Engineer: The target is an acyl carrier protein from Micrococcales, possibly just one domain of it: MDDGRLRETVLRVLGEVAPEVDVSDVDPGEDLREQFDLDSMDILNLAIGLFQATGVEIPEKDYRQIVTVDGCVDYLARTAGSS

The starting design is a 94-residue minibinder: SAEEKVRERLEVMRPGVEYLRRKLEALRRRPGVSEEERREFLEKLLRKIEGTYKLFLRANPGVEVSLEEFIEIFMEELGVPEEYRERIRELARQ

Predicted structure:
């Protein structure tokens, strides 16, 4: 799965778990918690939603890697690509 | 049962539930919290519960639990004070 499709998936899931977020306004390199006043429950839901969408499990020890959209894409690309 | 599956999901999410529990406790204990500030927190909490419910239903096709039931169980696990529970129920009805 290429990065463009992964990015679309990440943005879709983000909008589902945090409906107040306008995903067209997301800065992909900035911390989601600072951009949108999200907290650790939102990151947990994001991890779960990404697993549901991609099949990639994101263990809690890796949550600091998915606090940005770019981080989510990079994480999913590395993990899904290793097959 | 449907309730058991909900509680299993919340157990998987225990670190997040405990974080929210601590935030809720801090909100209750802080002097000078405005009504607007309290309402905003409870609205955010409700949105998190609703998002969690959506993910739960996808993971558990065929499980029958209403959003209202899910909210009640979540509030129980969070230890939401009774004074806030009715406000959350009202917000959920809009």
């Amino acid at each position: 799965m290429d990065d463009g499709r992964l990015r679309e998936t990440v943005l879709r899931v983000l909008g589902e778990v945090a409906p107040e977020v306008d995903v067209s306004d997301v800065d992909p390199g900035e911390d989601l918690r600072e951009q949108f006043d999200l907290d650790s429950m939102d990151i947990l839901n994001l991890a779960i939603g990404l697993f549901q969408a991609t099949g990639v499990e994101i263990p809690e020890k890796d949550y600091r890697q998915i606090v940005t959209v770019d981080g989510c894409v990079d994480y999913l690309a590395r993990t899904a690509g290793s097959s | 049962s449907a309730e058991e599956k909900v509680r299993e999901r919340l157990e998987v999410m225990r670190p997040g539930v405990e974080y929210l529990r601590r935030k809720l406790e801090a909100l209750r204990r802080r002097p000078g919290v405005s009504e607007e500030e309290r309402r905003e927190f409870l609205e955010k909490l409700l949105r998190k519960i609703e998002g969690t419910y959506k993910l739960f239903l996808r993971a558990n096709p065929g499980v029958e639990v209403s959003l209202e039931e899910f909210i009640e169980i979540f509030m129980e696990e969070l230890g939401v004070p009774e004074e806030y529970r009715e406000r959350i129920r009202e917000l959920a009805r809009q």

What does the site look like?

Analyst: The target presents an acidic patch at D37, D39 and D42, a hydrophobic surface formed by V17, M41, L44 and I48, and polar side chains at E16, N45 and Q52. The binder meets it mainly with its first two helices. All structures and binding effects here come from prediction, not laboratory measurement.

Engineer: How does a binder with T52→Q and K54→Y rank against the start?

Analyst: Below it in predicted binding, with no reliable pose. Originally, binder T52 hydrogen-bonds to target N45 and binder K54 grazes target E16. Glutamine may be too long for that bond, and tyrosine gives up a positive charge near an acid, but their effects can't be separated.

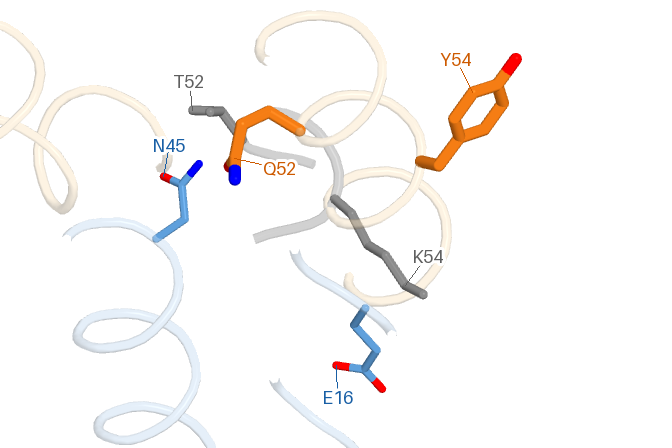
T52→Q and K54→Y with target E16 and N45, showing old side chains in gray, new ones in orange and target residues in blue. Each close-up shows one of several predicted models, with close polar atoms joined by dashes; the text counts only contacts that most of the models share.

Engineer: In what direction, if any, do G16→V and Y19→L move binding?

Analyst: Predicted binding stays about where it is. Binder G16 hardly reaches target M41, whereas valine packs against target M41 and L44. However, binder Y19 rests on target D39, while leucine only brushes target S40, and binder M13 loses its contact with target M41. Gains and losses may cancel. The start remains the best design so far.

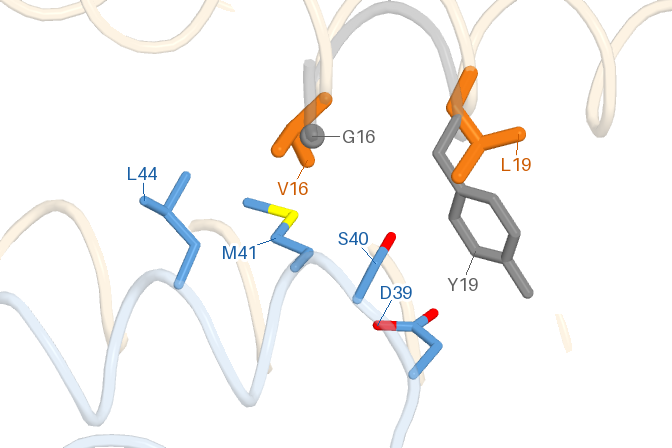
G16→V and Y19→L with target D39, S40, M41 and L44.

Engineer: Is binding preserved with R9→Q and K54→R?

Analyst: Preserved and greatly improved, in the prediction. Binder R54 packs against target E16, which lysine only grazed, perhaps because arginine's broad, charged end suits that acid. Binder position 9 gives up faint contacts with target I48 and Q52. Elsewhere, binder Y19 gains a hydrogen bond to target D39, and binder F74 stops packing on target M41. Neither substitution can take sole credit, and both carry forward.

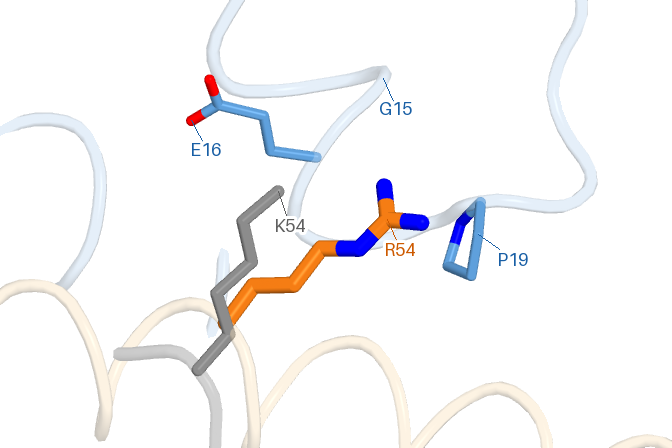
K54→R with target G15, E16 and P19.

Engineer: Where do K48→E and T52→K rank against that new best?

Analyst: Far below it in predicted binding, and the complex has no dependable pose. Binder K48 forms salt bridges with target D39 and D42 and lies against target M41, so glutamate would probably be repelled. Replacing binder T52 also removes the hydroxyl that bonds to target N45.

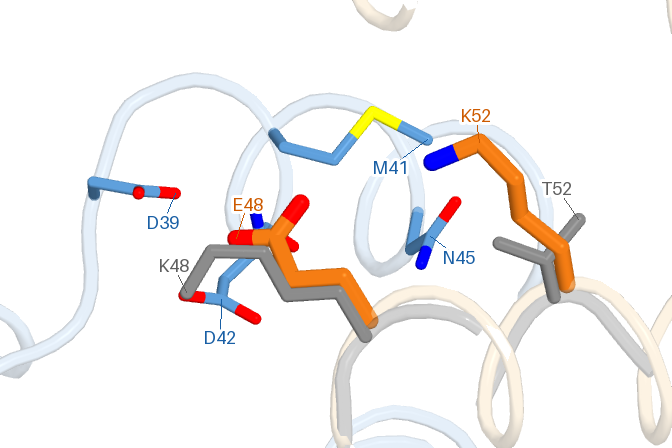
K48→E and T52→K laid onto the earlier design's pose, with target D39, M41, D42 and N45.

Engineer: Which way do M13→Y and I71→V move binding?

Analyst: Downward, by prediction. Tyrosine packs on target L44 and I48 just as methionine does, and binder position 71, in the third helix, has no steady target contact either way. Binder V12 gains packing on target I48, but binder Y19 loses its hydrogen bond to target D39 and binder R54 its packing on target E16. The pair may shift how the helices sit.

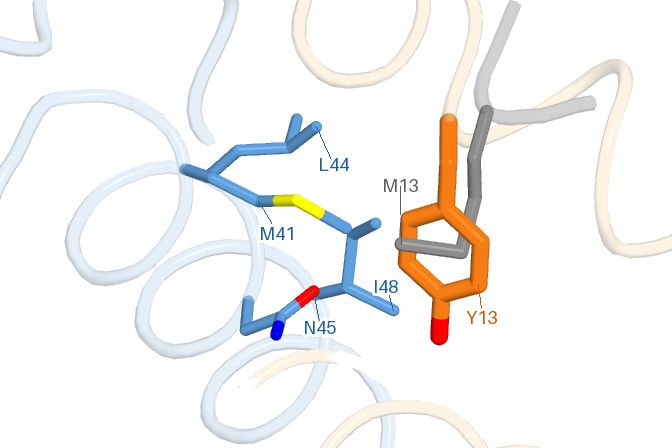
M13→Y with target M41, L44, N45 and I48.

Engineer: Does binding hold up with V12→F and N60→H?

Analyst: It holds and is predicted to improve. Binder V12 has no consistent target contact, while the larger phenylalanine reaches target I48, plausibly covering more hydrophobic surface. Binder position 60, in a loop, makes no steady contact before or after. The ring is the more visible explanation, though it isn't isolated. Both substitutions join the best design so far.

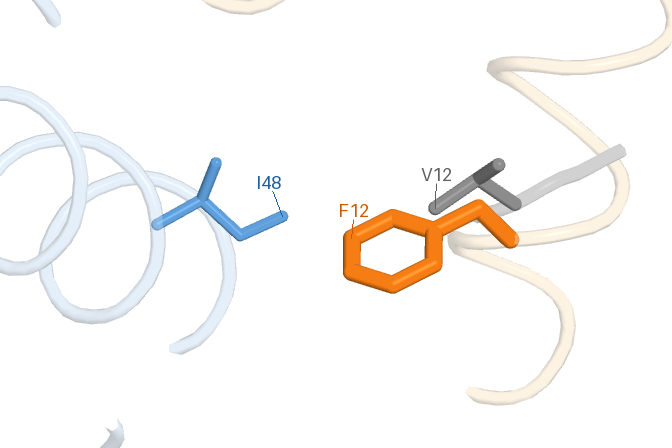
V12→F with target I48.

Engineer: How does the design with K44→E and R58→Q compare?

Analyst: Its predicted binding ranks far lower. Binder K44 has a salt bridge to target D37, whereas glutamate sits near the like charge of target D39. Binder R58 pairs with target E16 and packs on target Q52, although it lies near the positive target R12. Glutamine keeps only a hydrogen bond to target E16. Binder T52 also loses its bond to target N45. A new salt bridge from binder K23 to target D39 apparently can't compensate.

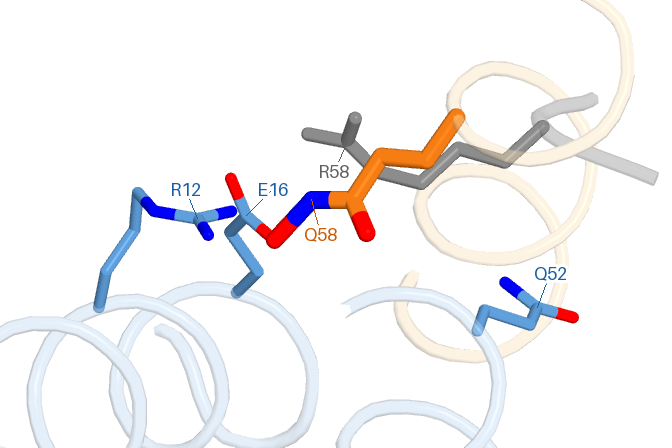
R58→Q with target R12, E16 and Q52.

Engineer: In what direction do L20→I and R54→G take binding?

Analyst: Sharply downward in the prediction. Either side chain at binder position 20 packs on target M41. In the best design so far, binder R54 hydrogen-bonds to the backbone of target E16 and packs on target P19. Glycine does neither and may also loosen the helix. Binder Y19 loses its bond to target D39 and its packing on target M41 too, so the cost may extend beyond the arginine.

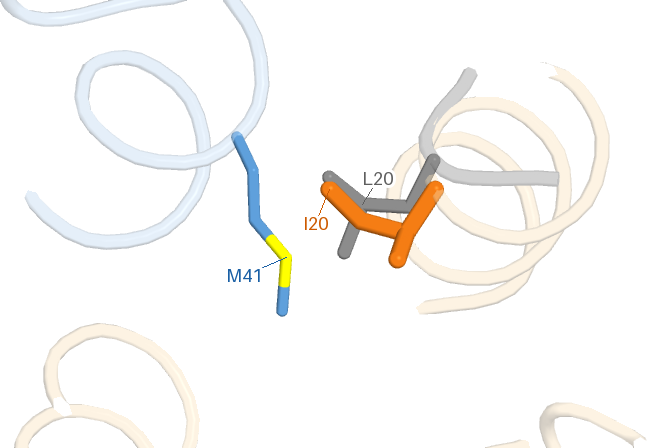
L20→I with target M41.

Engineer: Is binding preserved with T52→A and A59→D?

Analyst: No, it's predicted to be much reduced. Alanine lacks threonine's hydroxyl and only brushes target N45, so that hydrogen bond goes. Binder position 59 grazes target Q52 either way, but aspartate adds negative charge near an acidic protein. Binder Y19 again loses its bond to target D39 and packing on target M41, and binder R47 comes off target E20.

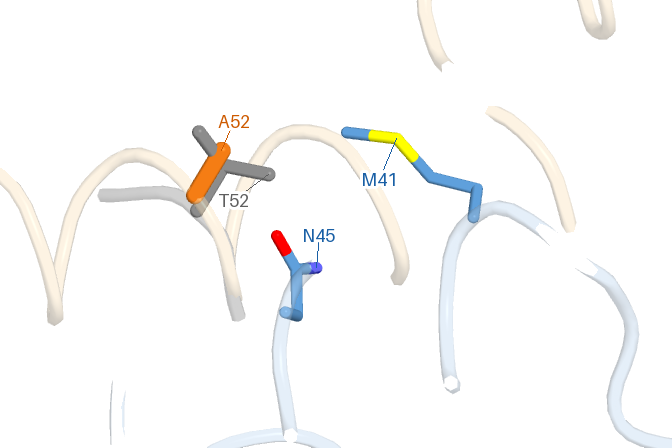
T52→A with target M41 and N45.

Engineer: Where does a design with A59→S and F74→A rank?

Analyst: Far below the best design so far in predicted binding, with no trustworthy pose. Binder A59 only grazes target Q52, and binder F74 only grazes target M41, so direct contacts explain little. Removing a large ring from the third helix might undermine the binder's own core.

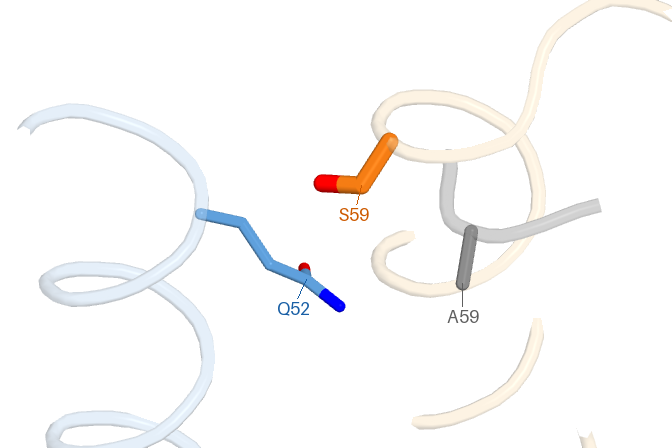
A59→S with target Q52.

Engineer: What do F12→Y and L55→I do to binding?

Analyst: They are predicted to lower it. Tyrosine keeps the packing on target I48. Binder L55 packs on target V17, N45, I48 and Q52, with a backbone hydrogen bond to that glutamine. Isoleucine keeps the first three but loses target Q52, perhaps because it branches closer to the backbone. Binder M13, T52 and F74 gain packing on target M41 while binder Y19 loses it, and binder R47 leaves target E20. The extra contacts don't rescue this pair.

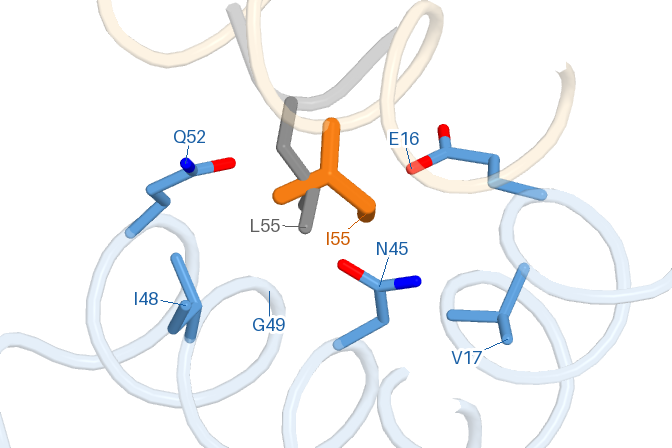
L55→I with target E16, V17, N45, I48, G49 and Q52.

Engineer: Is binding preserved with L55→T alone?

Analyst: No, predicted binding falls steeply, and no pose can be relied on. This isolates binder position 55. Threonine is shorter, more polar and less suited to a helix, so it probably can't fill the space leucine occupies among target V17, N45, I48 and Q52.

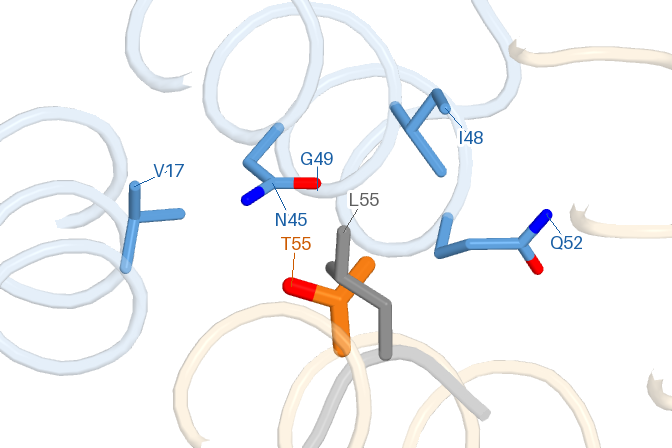
L55→T with target V17, N45, I48, G49 and Q52.

Engineer: How does Q9→F rank?

Analyst: Above the best design so far in predicted binding, so it carries forward. Neither side chain at this first-helix position touches the target steadily, and the contacts don't explain the gain.

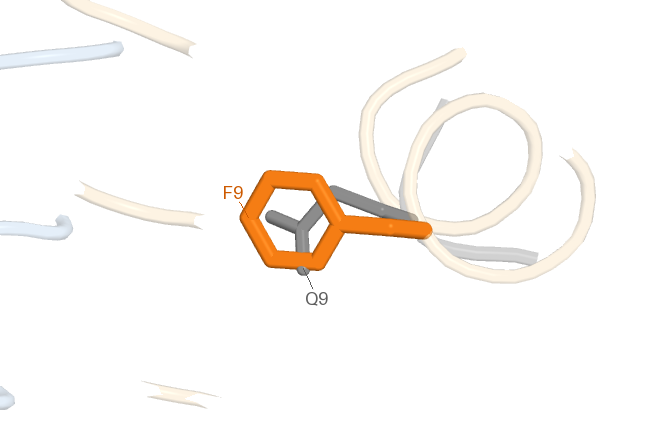
Q9→F, with no target residue close enough to be drawn.

Engineer: Which way does K44→E move binding on its own?

Analyst: Far downward, as predicted binding goes. The salt bridge to target D37 becomes a close approach of two negative charges, and binder K48 loses its backbone hydrogen bond to target N45. This substitution is costly even without R58→Q, so the earlier pair can't tell us what binder R58 is worth.

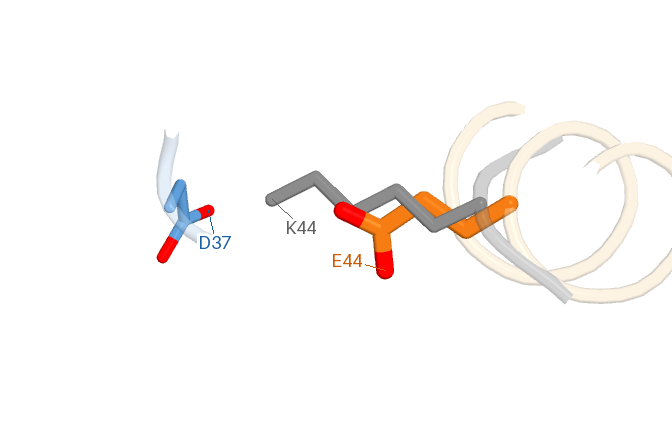
K44→E with target D37.

Engineer: Does binding survive K44→W and L55→R?

Analyst: It's predicted to be greatly reduced, and the binder's placement is uncertain. Tryptophan can't replace the salt bridge to target D37, and arginine brings a charge to where leucine packs against target V17 and I48. Either could be responsible.

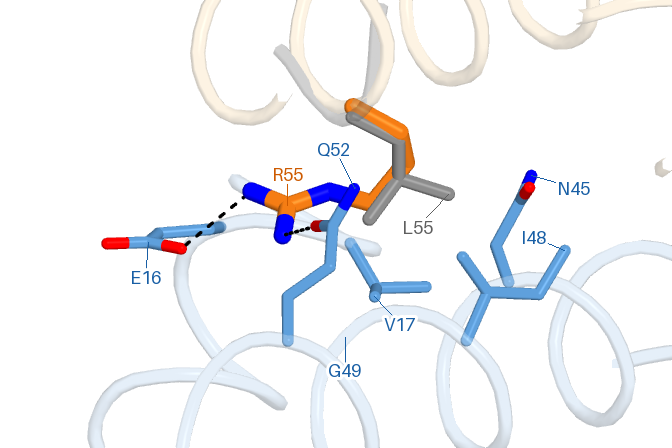
L55→R with target E16, V17, N45, I48, G49 and Q52.

Engineer: Where do K48→F and R54→K rank?

Analyst: Far below the best design so far in predicted binding, without a settled pose. Binder K48 packs on target D39 and M41, forms salt bridges with target D39 and D42, and has a backbone hydrogen bond to target N45. Phenylalanine could pack but can't pair with acids. Lysine at binder position 54 keeps the charge, yet may not reproduce arginine's packing and hydrogen bond at target E16.

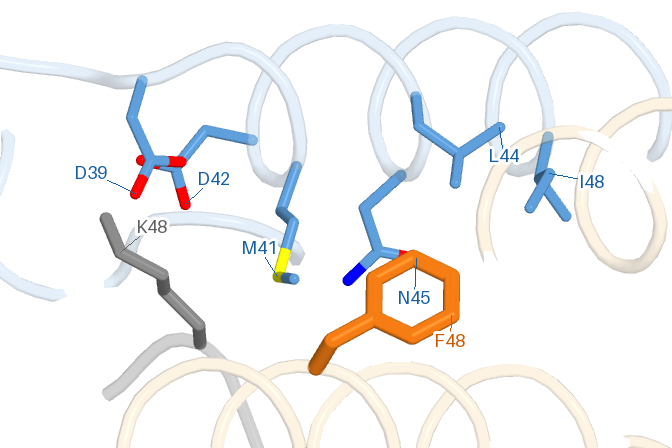
K48→F with target D39, M41, D42, L44, N45 and I48.

Engineer: In what direction do G51→R and L55→R move binding?

Analyst: Steeply downward in the prediction, with no convincing pose. Binder G51 lightly touches target E16, V17 and N45, so a long side chain may not fit there. The other arginine again removes the leucine's packing, which leaves the glycine's own importance unresolved.

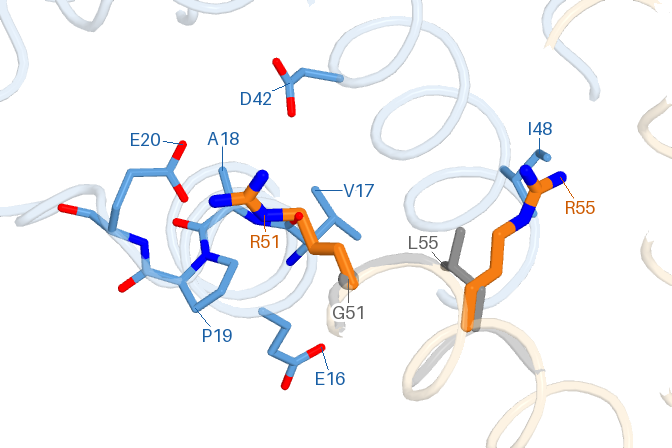
G51→R and L55→R laid onto the earlier design's pose, with target E16, V17, A18, P19, E20, D42 and I48.

Engineer: Which design is best overall?

Analyst: The one carrying R9→F, V12→F, K54→R and N60→H: SAEEKVREFLEFMRPGVEYLRRKLEALRRRPGVSEEERREFLEKLLRKIEGTYRLFLRAHPGVEVSLEEFIEIFMEELGVPEEYRERIRELARQ

It is predicted to bind far better than the start, and its modelled interface is confident.

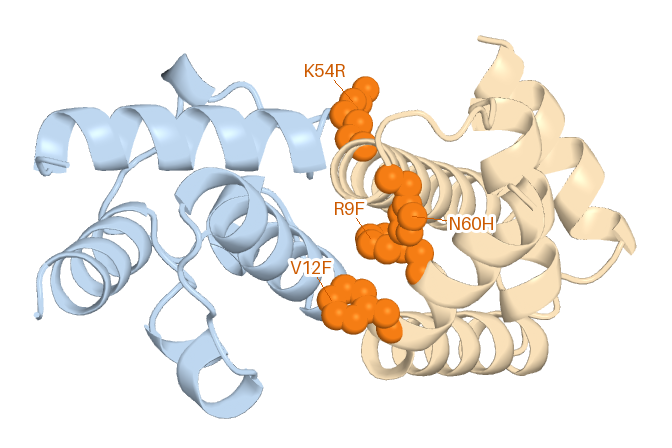
The final complex, with the target in pale blue, the binder in pale orange and side chains that differ from the start as orange spheres.

Engineer: What does this target want from a binder?

Analyst: The predictions favor a second helix that combines positive charge with close packing. Binder K44 and K48 meet target D37, D39 and D42, and binder R54 and R58 engage target E16. Between them, binder T52 offers a short hydrogen-bonding side chain to target N45, and binder L55 packs among target V17, N45, I48 and Q52.

On the first helix, they favor hydrophobic side chains: binder F12 and M13 over target I48 and L44, and binder L20 on target M41. Binder Y19 adds both packing and a hydrogen bond at target D39. Phenylalanine at binder position 9 also helps, for reasons the contacts don't show.

The clearest things to avoid are a negative charge at binder position 44 and a small polar residue at 55, each shown by a single substitution. Paired substitutions also argue, less directly, against removing the binder's K48 charge, T52 hydroxyl, R54 side chain or F74 ring, and against crowding its G51.